# Designing a minibinder against an archaeal synthase

The target is an archaeal 2-amino-3,7-dideoxy-D-threo-hept-6-ulosonate synthase: MAKSDLLNKIINPKTGRTLIVPMDHGIGMGPIKGLENMTDTIDKMAKGGANAVLFHKGIAKHCMKGRKDVAMIIHLSASTSVSVDPNAKVLICTPEEAKALGATAVSVHINIGSLTEQQQLKDLGWVSGECERLGLPLLAMMYVRGPNIKDPKEHVALAARTAFEAGADIIKVSYTGSIESFKKVTGGVDVPVVIAGGDKVSERESLQLVKDALAAGAAGVCMGRNAFQSDNPTKTVRAVAKIIHENASVEEALQ

The starting binder has 63 residues: GREDIDRAVYEVYTQGQGKVKDRKGELWKGVLEEDTPVLHRASEMEIFDSREDLREYLLKNFL

Co-folded model of the target and the binder:
Amino acid sequence: MAKSDLLNKIINPKTGRTLIVPMDHGIGMGPIKGLENMTDTIDKMAKGGANAVLFHKGIAKHCMKGRKDVAMIIHLSASTSVSVDPNAKVLICTPEEAKALGATAVSVHINIGSLTEQQQLKDLGWVSGECERLGLPLLAMMYVRGPNIKDPKEHVALAARTAFEAGADIIKVSYTGSIESFKKVTGGVDVPVVIAGGDKVSERESLQLVKDALAAGAAGVCMGRNAFQSDNPTKTVRAVAKIIHENASVEEALQ
Amino acid sequence: GREDIDRAVYEVYTQGQGKVKDRKGELWKGVLEEDTPVLHRASEMEIFDSREDLREYLLKNFL
């Protein structure tokens, strides 16, 4: 299957947009609320209309249960919250192993500004080369954090551009606080950009973030806890999908 | 005090980690993991929904 065919399973070719639900929190934090039964949560995300779900290889192996109604992104990066340096992401899976497990795409997490940034950039470069060889799409999850970072928002455009130049096919970054500032981020790359969900907020606030992301030129969102920890996760995902793929207003999506 | 709490929350959200002492003088480590703020000390772990929830917890329990 060509790389473009795999990308079309994640980025809806009719809208050019996507709703990705990252559920990779367990490796760093344990079985948090909403992720205790991954098979059940994956089912809820798929039934709500998520384009893709994202998690580590152990979840892919044991919890996808052969379903094909949602694309699977296998996350290659890990750290734990109890590490001496939780910013020091390492690879725990290869693109080739992820492909053998049936991944539609792979993802990596890069902490720009961290003490181990140079190793993480080396990993990004290696993963990008392997993805190109294997015909796999690459989602780069780019964050800005480290001992000398004073305002992460000032470096989000840099982080997105770094991922683009390194060969990422989709880029996830944090929102910068306004449509005007985020247009600088999306304007600096020629691949789809999705916005991280950030803090857990109200459903209305989540839907407004989605609207603002699209207005800023994002291709959608990569929304985790605001999806799987909502009161009715399937209904929330459906509401987000209406905004992303059907251009619903926040009020229409809340109905 | 309050300034130390605000500094710790700031460090968690800008640097990915920060440190703060509780009322007994024990050191806790704050971490931002997958956009989720977490506090650790020995076998204790507290997980928060948001930056403001982390800050409010620290003000209530550590001030």

All structures and binding effects described here come from prediction, and none has been measured.

## The site

The binder's first helix lies against target residues 146–152 and reaches D199. Its strands cover target G28, M29 and the loop from S81 to N87. A binder loop carrying E34 and D35 sits among target D24, H25, Y143 and G198, while binder residues 48–51 meet target D199, K200 and R225.

Each mutant is built on, and compared with, the best design so far, called the reference. Mutations always refer to the binder.

## Y10F/T36D/V38L

In the starting design, Y10 hydrogen-bonds to the backbone of target K150. T36 and V38 both rest against target M29, and T36 also packs and hydrogen-bonds with target R225.

Predicted affinity is lower, and the mutations are dropped. The mutant has no reliable pose, so its contacts cannot be read. A charged aspartate may suit the methionine surface poorly, but the three effects cannot be separated.

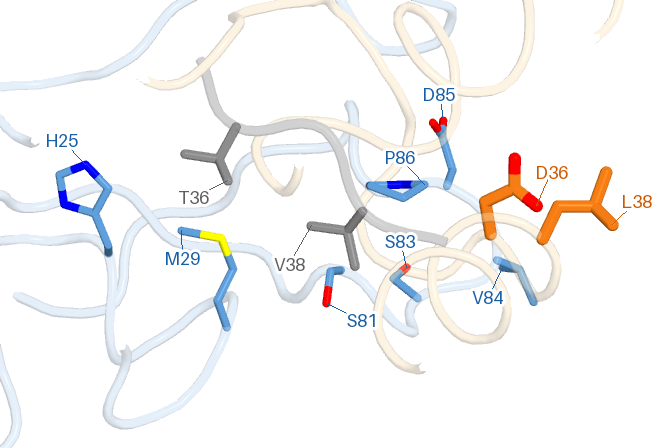
T36D and V38L, overlaid on the reference pose near target H25, M29 and S81, with old side chains gray, new ones orange and target residues blue. The close-ups each come from a single predicted structure, whose polar contacts are dashed; the description keeps to bonds found in a majority of the models.

## T14W/E33M

T14 touches target P152. E33 lies on target G28 and M29 and forms a salt bridge with K89.

This pair has higher predicted affinity and becomes the reference. W14 spreads over target K150, D151 and P152. M33 gives up the salt bridge but extends its packing to target T80 and S81, a patch that plausibly suits a flexible, nonpolar side chain. Nearby, binder Q15 gains hydrogen bonds to the target backbone, while D35 loses touch with target Y143. Either mutation could account for the gain.

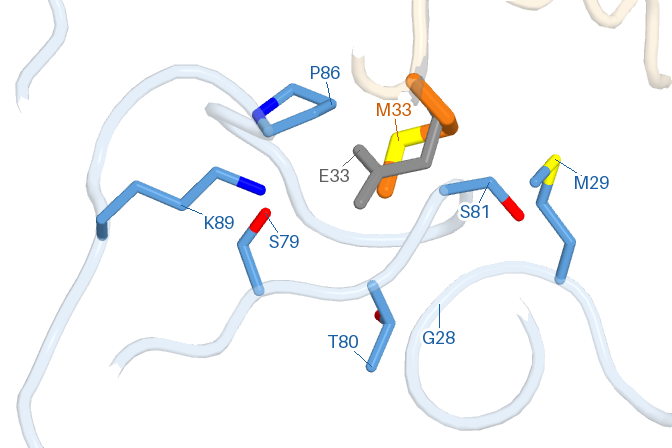
E33M among target G28, M29, T80, S81 and K89.

## Y13L/Q15K

Y13 packs and hydrogen-bonds with target D199. Q15 lies along target G146 and P147, with hydrogen bonds to both and to N87.

The result is lower predicted affinity, so the reference stays. L13 leaves D199 and only grazes target P152. K15 keeps most of glutamine's contacts but loses the backbone bond to G146, and binder R51 ends up near the like-charged target R145. The lost bonds and this repulsion may each contribute.

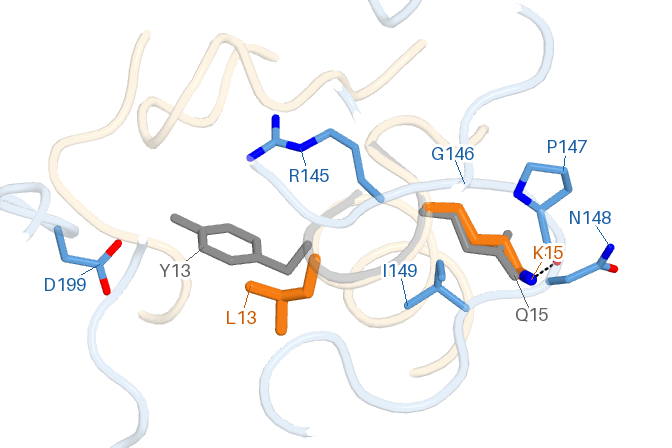
Q15K and Y13L near target R145, G146, P147 and D199.

## K29E/E34K/D35F

K29 hydrogen-bonds to the backbone of target S83 and V84 and touches P86. E34, although close to the acidic target D24, forms a salt bridge with K89 and hydrogen bonds with H109 and R145. D35 bonds to target G198 and R225.

Predicted affinity is much lower, no dependable pose emerges, and the mutant is discarded. A likely reason is the disruption of a polar network: lysine at 34 would face the positive target K89, and phenylalanine at 35 offers no side-chain hydrogen bonds.

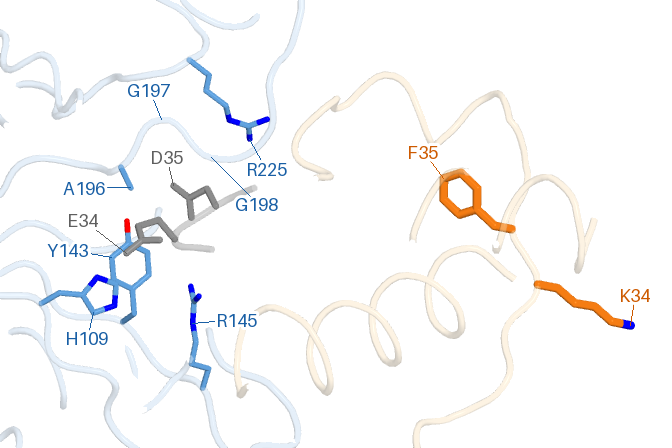
D35F and E34K, superimposed on the reference pose beside target H109, Y143, R145, G198 and R225.

## Q17K/V31W/H40Y

Q17 hydrogen-bonds to target D85, and V31 sits against target S81 and P86. H40 touches target S81 and V82 and bonds to the S81 backbone.

Here predicted affinity is far lower, and none of the mutations is kept. The binder cannot be placed with confidence. Two larger aromatic side chains may crowd the target loop around S81, though this remains an inference.

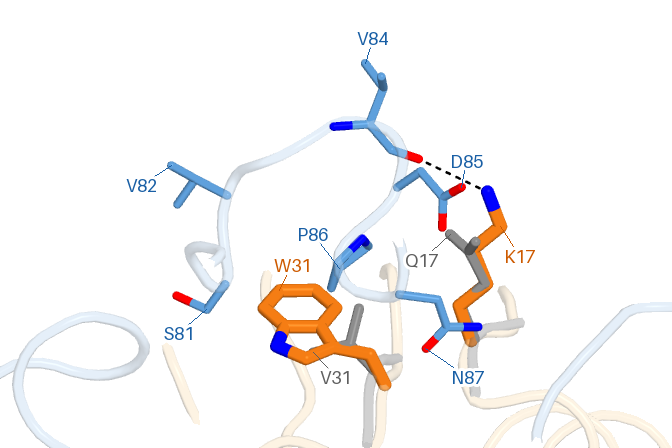
V31W and Q17K by target S81, V82, D85, P86 and N87.

## W14T/E26R

W14, which here reverts to threonine, covers target K150, D151 and P152. E26 has no lasting contact with the target.

With much higher predicted affinity, this mutant is the new reference. T14 touches target P152 and makes a backbone-to-backbone bond with G146, while R26 stays off the target. The smaller residue may let the helix settle better, or the charge reversal may act indirectly. Since the tryptophan proves dispensable, E33M looks the likelier source of the earlier gain.

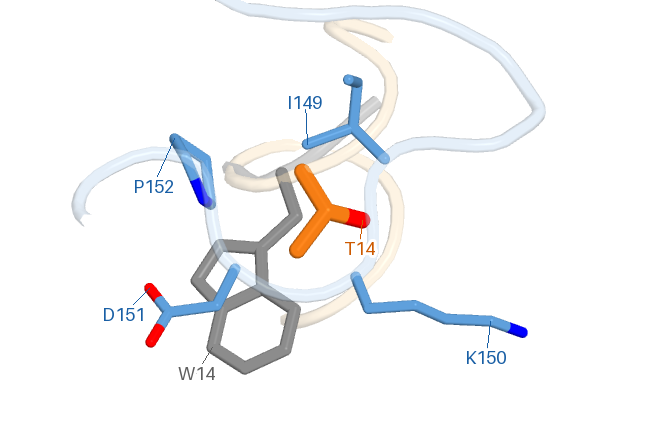
W14T next to target I149, K150, D151 and P152.

## E34D/S50T

E34 pairs with target K89 and bonds to H109 and R145. S50 rests on target D199.

Both mutations are conservative, yet predicted affinity is lower and they are set aside. D34 and T50 reproduce the old contacts. The losses occur elsewhere: binder Y13 and R51 no longer bond to target D199, and V31 parts from target S81. Threonine's extra methyl group might shift the loop beside D199, but the contacts do not establish a cause.

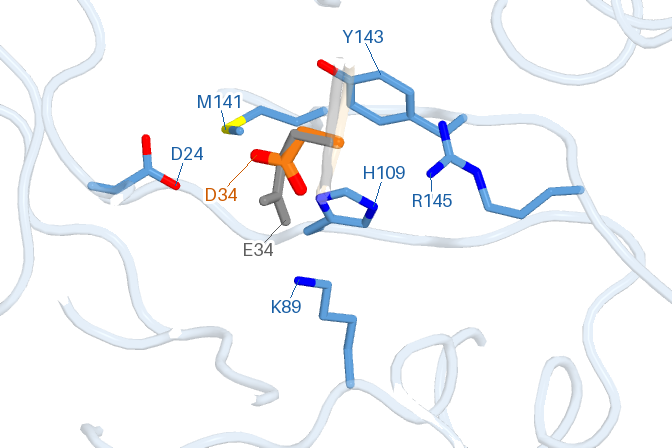
E34D amid target D24, K89, H109, Y143 and R145.

## Y13H/Q17R

Y13 hydrogen-bonds to target D199, and Q17 to target D85.

Lower predicted affinity leaves the reference in place. H13 touches target P152 instead of D199. R17 gains a salt bridge with target D85 and a bond to the V84 backbone, but binder K29 loses its bonds to target S83 and V84, and R51 its bond to D199. R17 and K29 may compete for the same loop, so an attractive new charge pair need not be a net gain.

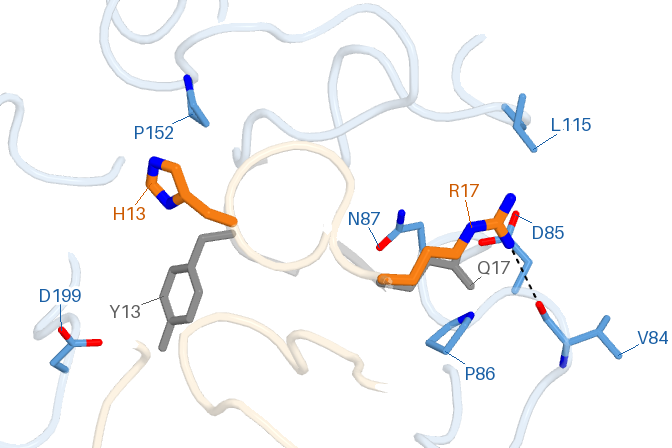
Q17R and Y13H with target V84, D85, P152 and D199.

## Y10E/Q15N/E34D

Y10 bonds to the backbone of target K150. Q15 lies on target G146 and P147 and bonds through its backbone to N87. E34 engages target K89, H109 and R145.

Predicted affinity is about the same, and the reference is retained. The shorter N15 and D34 preserve their predecessors' contacts, while E10 merely brushes K150. The tyrosine's hydrogen bond appears to matter little, and the tolerance of D34 points toward S50T as the earlier liability.

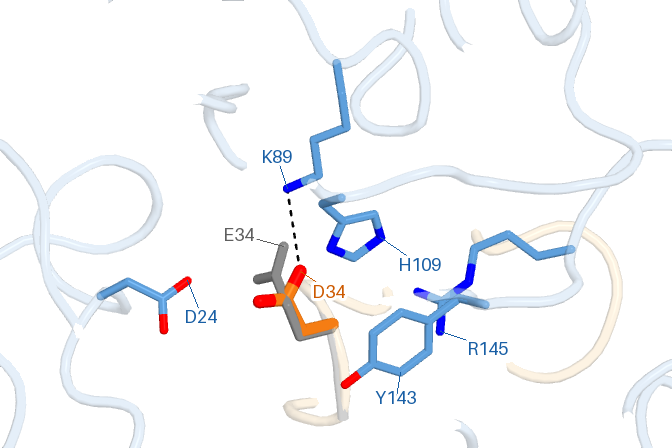
E34D surrounded by target D24, K89, H109, Y143 and R145.

## Y10W/T36W

Y10 reaches the backbone of target K150. T36 packs against target M29 and R225, with a hydrogen bond to the latter.

Predicted affinity hardly moves, so neither mutation is adopted. W10 leans on K150. W36 bonds to target H25 and packs across H25, M29, I32, R225, F228 and Q229. There is evidently room for a large ring, but the lost hydrogen bonds, including that from binder Y13 to target D199, may offset the added packing.

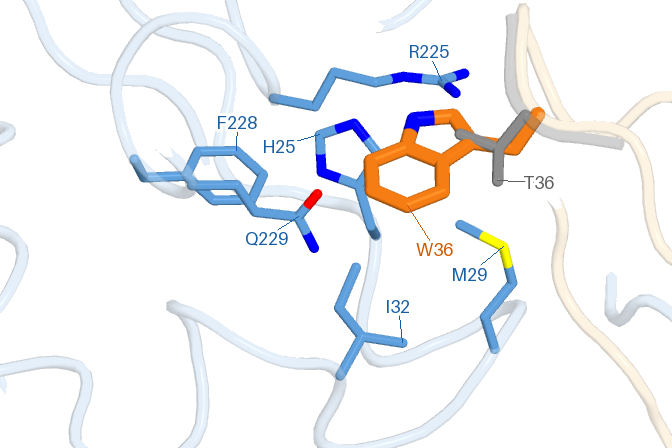
T36W against target H25, M29, I32, R225, F228 and Q229.

## D6E/Q17Y/A42G

Q17 hydrogen-bonds to target D85, whereas D6 and A42 make no steady contact with the target.

Predicted affinity is higher, and all three mutations carry forward. Y17 trades the hydrogen bond for packing on target P86 and N87, and binder K29 also gains contact with P86. Aromatic rings often stack well on proline, making Y17 a plausible contributor, although E6 and G42 could act indirectly from outside the interface. The gain comes despite binder Y13 and R51 losing their bonds to target D199.

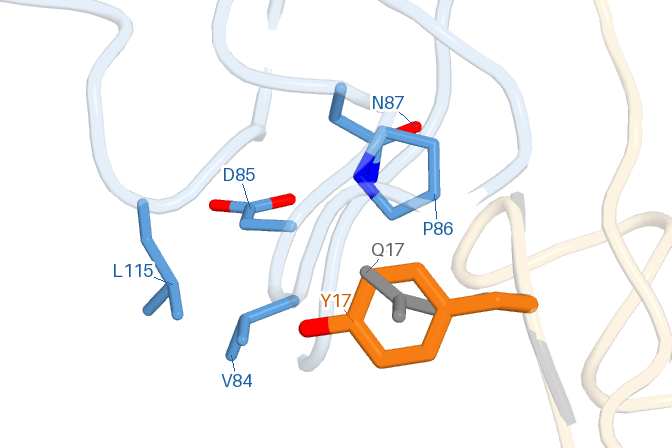
Q17Y beside target D85, P86 and N87.

## Y10V/G16I

Y10 bonds to the backbone of target K150, and G16 only skims target N87 and R145.

This mutant is rejected because its predicted affinity is lower. V10 makes no steady target contact. I16 packs on target D85, L115 and P147, but binder Y17 and K29 both lose P86, and K29 loses its bond to target V84. Despite new contacts along the first helix, a branched side chain in place of glycine may strain the binder's loop or displace its neighbors.

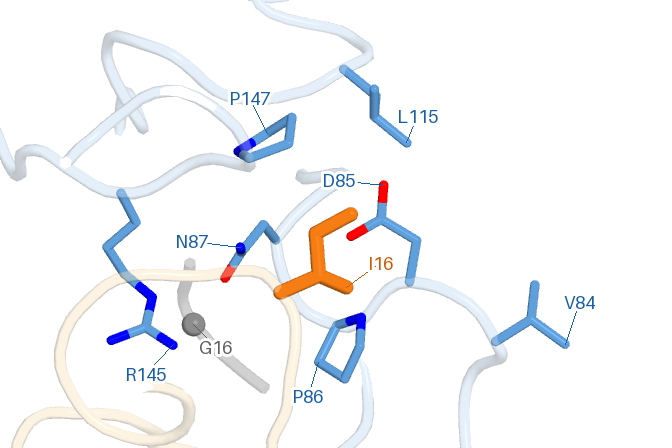
G16I near target D85, P86, L115 and P147.

## Y10K/E34D

Y10 again starts from its bond to the target K150 backbone. E34 pairs with target K89, bonds to R145 and packs on H109 and Y143.

No clear change in predicted affinity follows, and the reference stands. K10 has no stable target contact. D34 keeps the salt bridge and exchanges packing on Y143 for a hydrogen bond to H109. That position 10 can disengage without evident cost suggests G16I was the main problem in the preceding mutant.

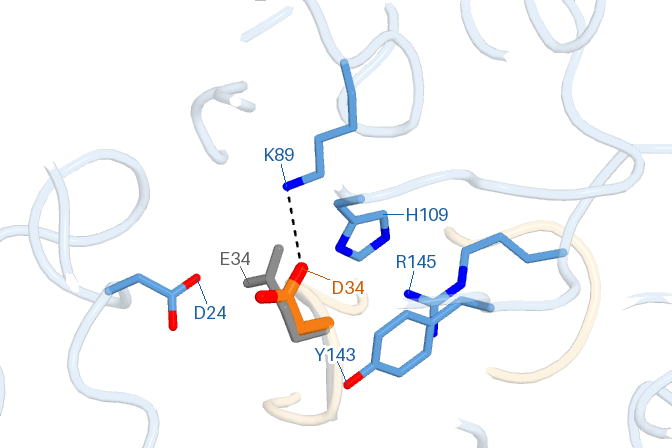
E34D facing target K89, H109, Y143 and R145.

## L27E/E34D

L27 does not consistently touch the target, while E34 contacts target K89, H109, Y143 and R145.

The predicted affinity is essentially unchanged, and the mutations are not taken up. E27 also stays clear of the target. D34 again holds K89, H109 and R145, suggesting that the acidic group matters more than side-chain length.

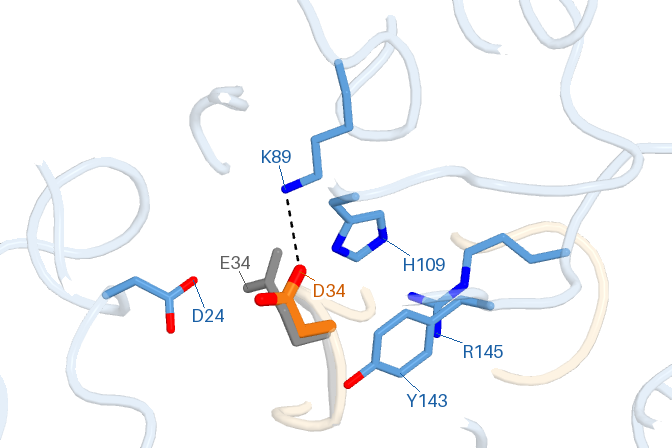
E34D with target D24, K89, H109 and R145.

## K29M/E34D

K29 bonds to the backbone of target S83 and V84 and packs on P86. E34 holds its salt bridge with target K89 and its contacts with H109, Y143 and R145.

Mutant and reference have similar predicted affinity, so the reference remains. Binder M29 loses the hydrogen bonds but stays on P86, and D34 keeps all of glutamate's partners. Packing on the proline may be the more useful part of the lysine's role.

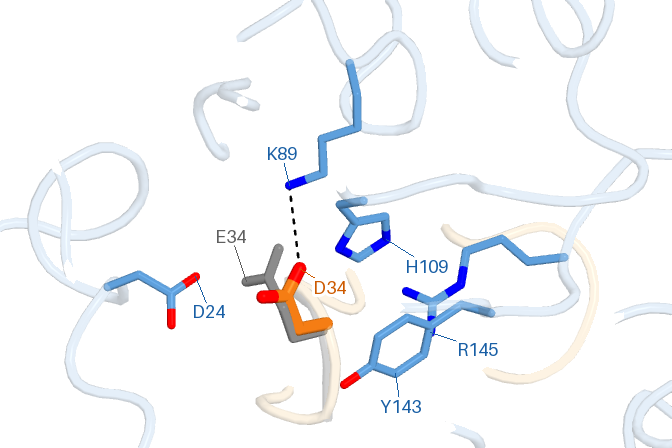
E34D in the pocket lined by target D24, K89, H109, Y143 and R145.

## The best design

The best design overall carries D6E/Q17Y/E26R/E33M/A42G: GREDIERAVYEVYTQGYGKVKDRKGRLWKGVLMEDTPVLHRGSEMEIFDSREDLREYLLKNFL

Its predicted affinity is much higher than that of the starting binder, and its interface is modelled with confidence. Of the five mutated residues, only Y17 and M33 contact the target steadily.

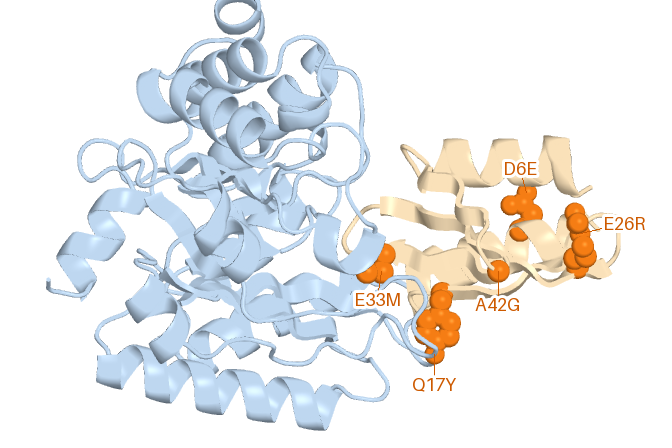
The final complex, with the target pale blue, the binder pale orange and the side chains that differ from the start as orange spheres.

## What this target wants from a binder

The predictions favor a polar center flanked by packing contacts, though every mutation was tested in combination. At the center, an acid at binder position 34, either glutamate or aspartate, pairs with target K89, and D35 bonds to target Y143 and G198. Backbone bonds from binder residues 32 and 34 to target R145, and from 35, 48 and 49 to target R225, support this arrangement.

On the flanks, the predictions favor methionine at 33 over target G28, M29, T80 and S81, and tyrosine at 17 on target P86. Lysine or methionine at 29, V31 and H40 complete the cover of the S81–P86 loop. Target M29 is met by V38 and an uncharged residue at 36, where threonine or tryptophan fits. Along the first helix, threonine suffices at 14, glutamine or asparagine serves at 15, and position 10 accepts varied side chains.

Lower predicted affinity accompanies added bulk at 16, 31, 38, 40 or 50, a positive charge at 15 or 17, aspartate at 36, and replacement of Y13. The mutant that reverses the charges at 29 and 34 and removes the acid at 35 is strongly disfavored. Extra contacts alone are a poor guide, so each new side chain should be judged together with what its neighbors lose.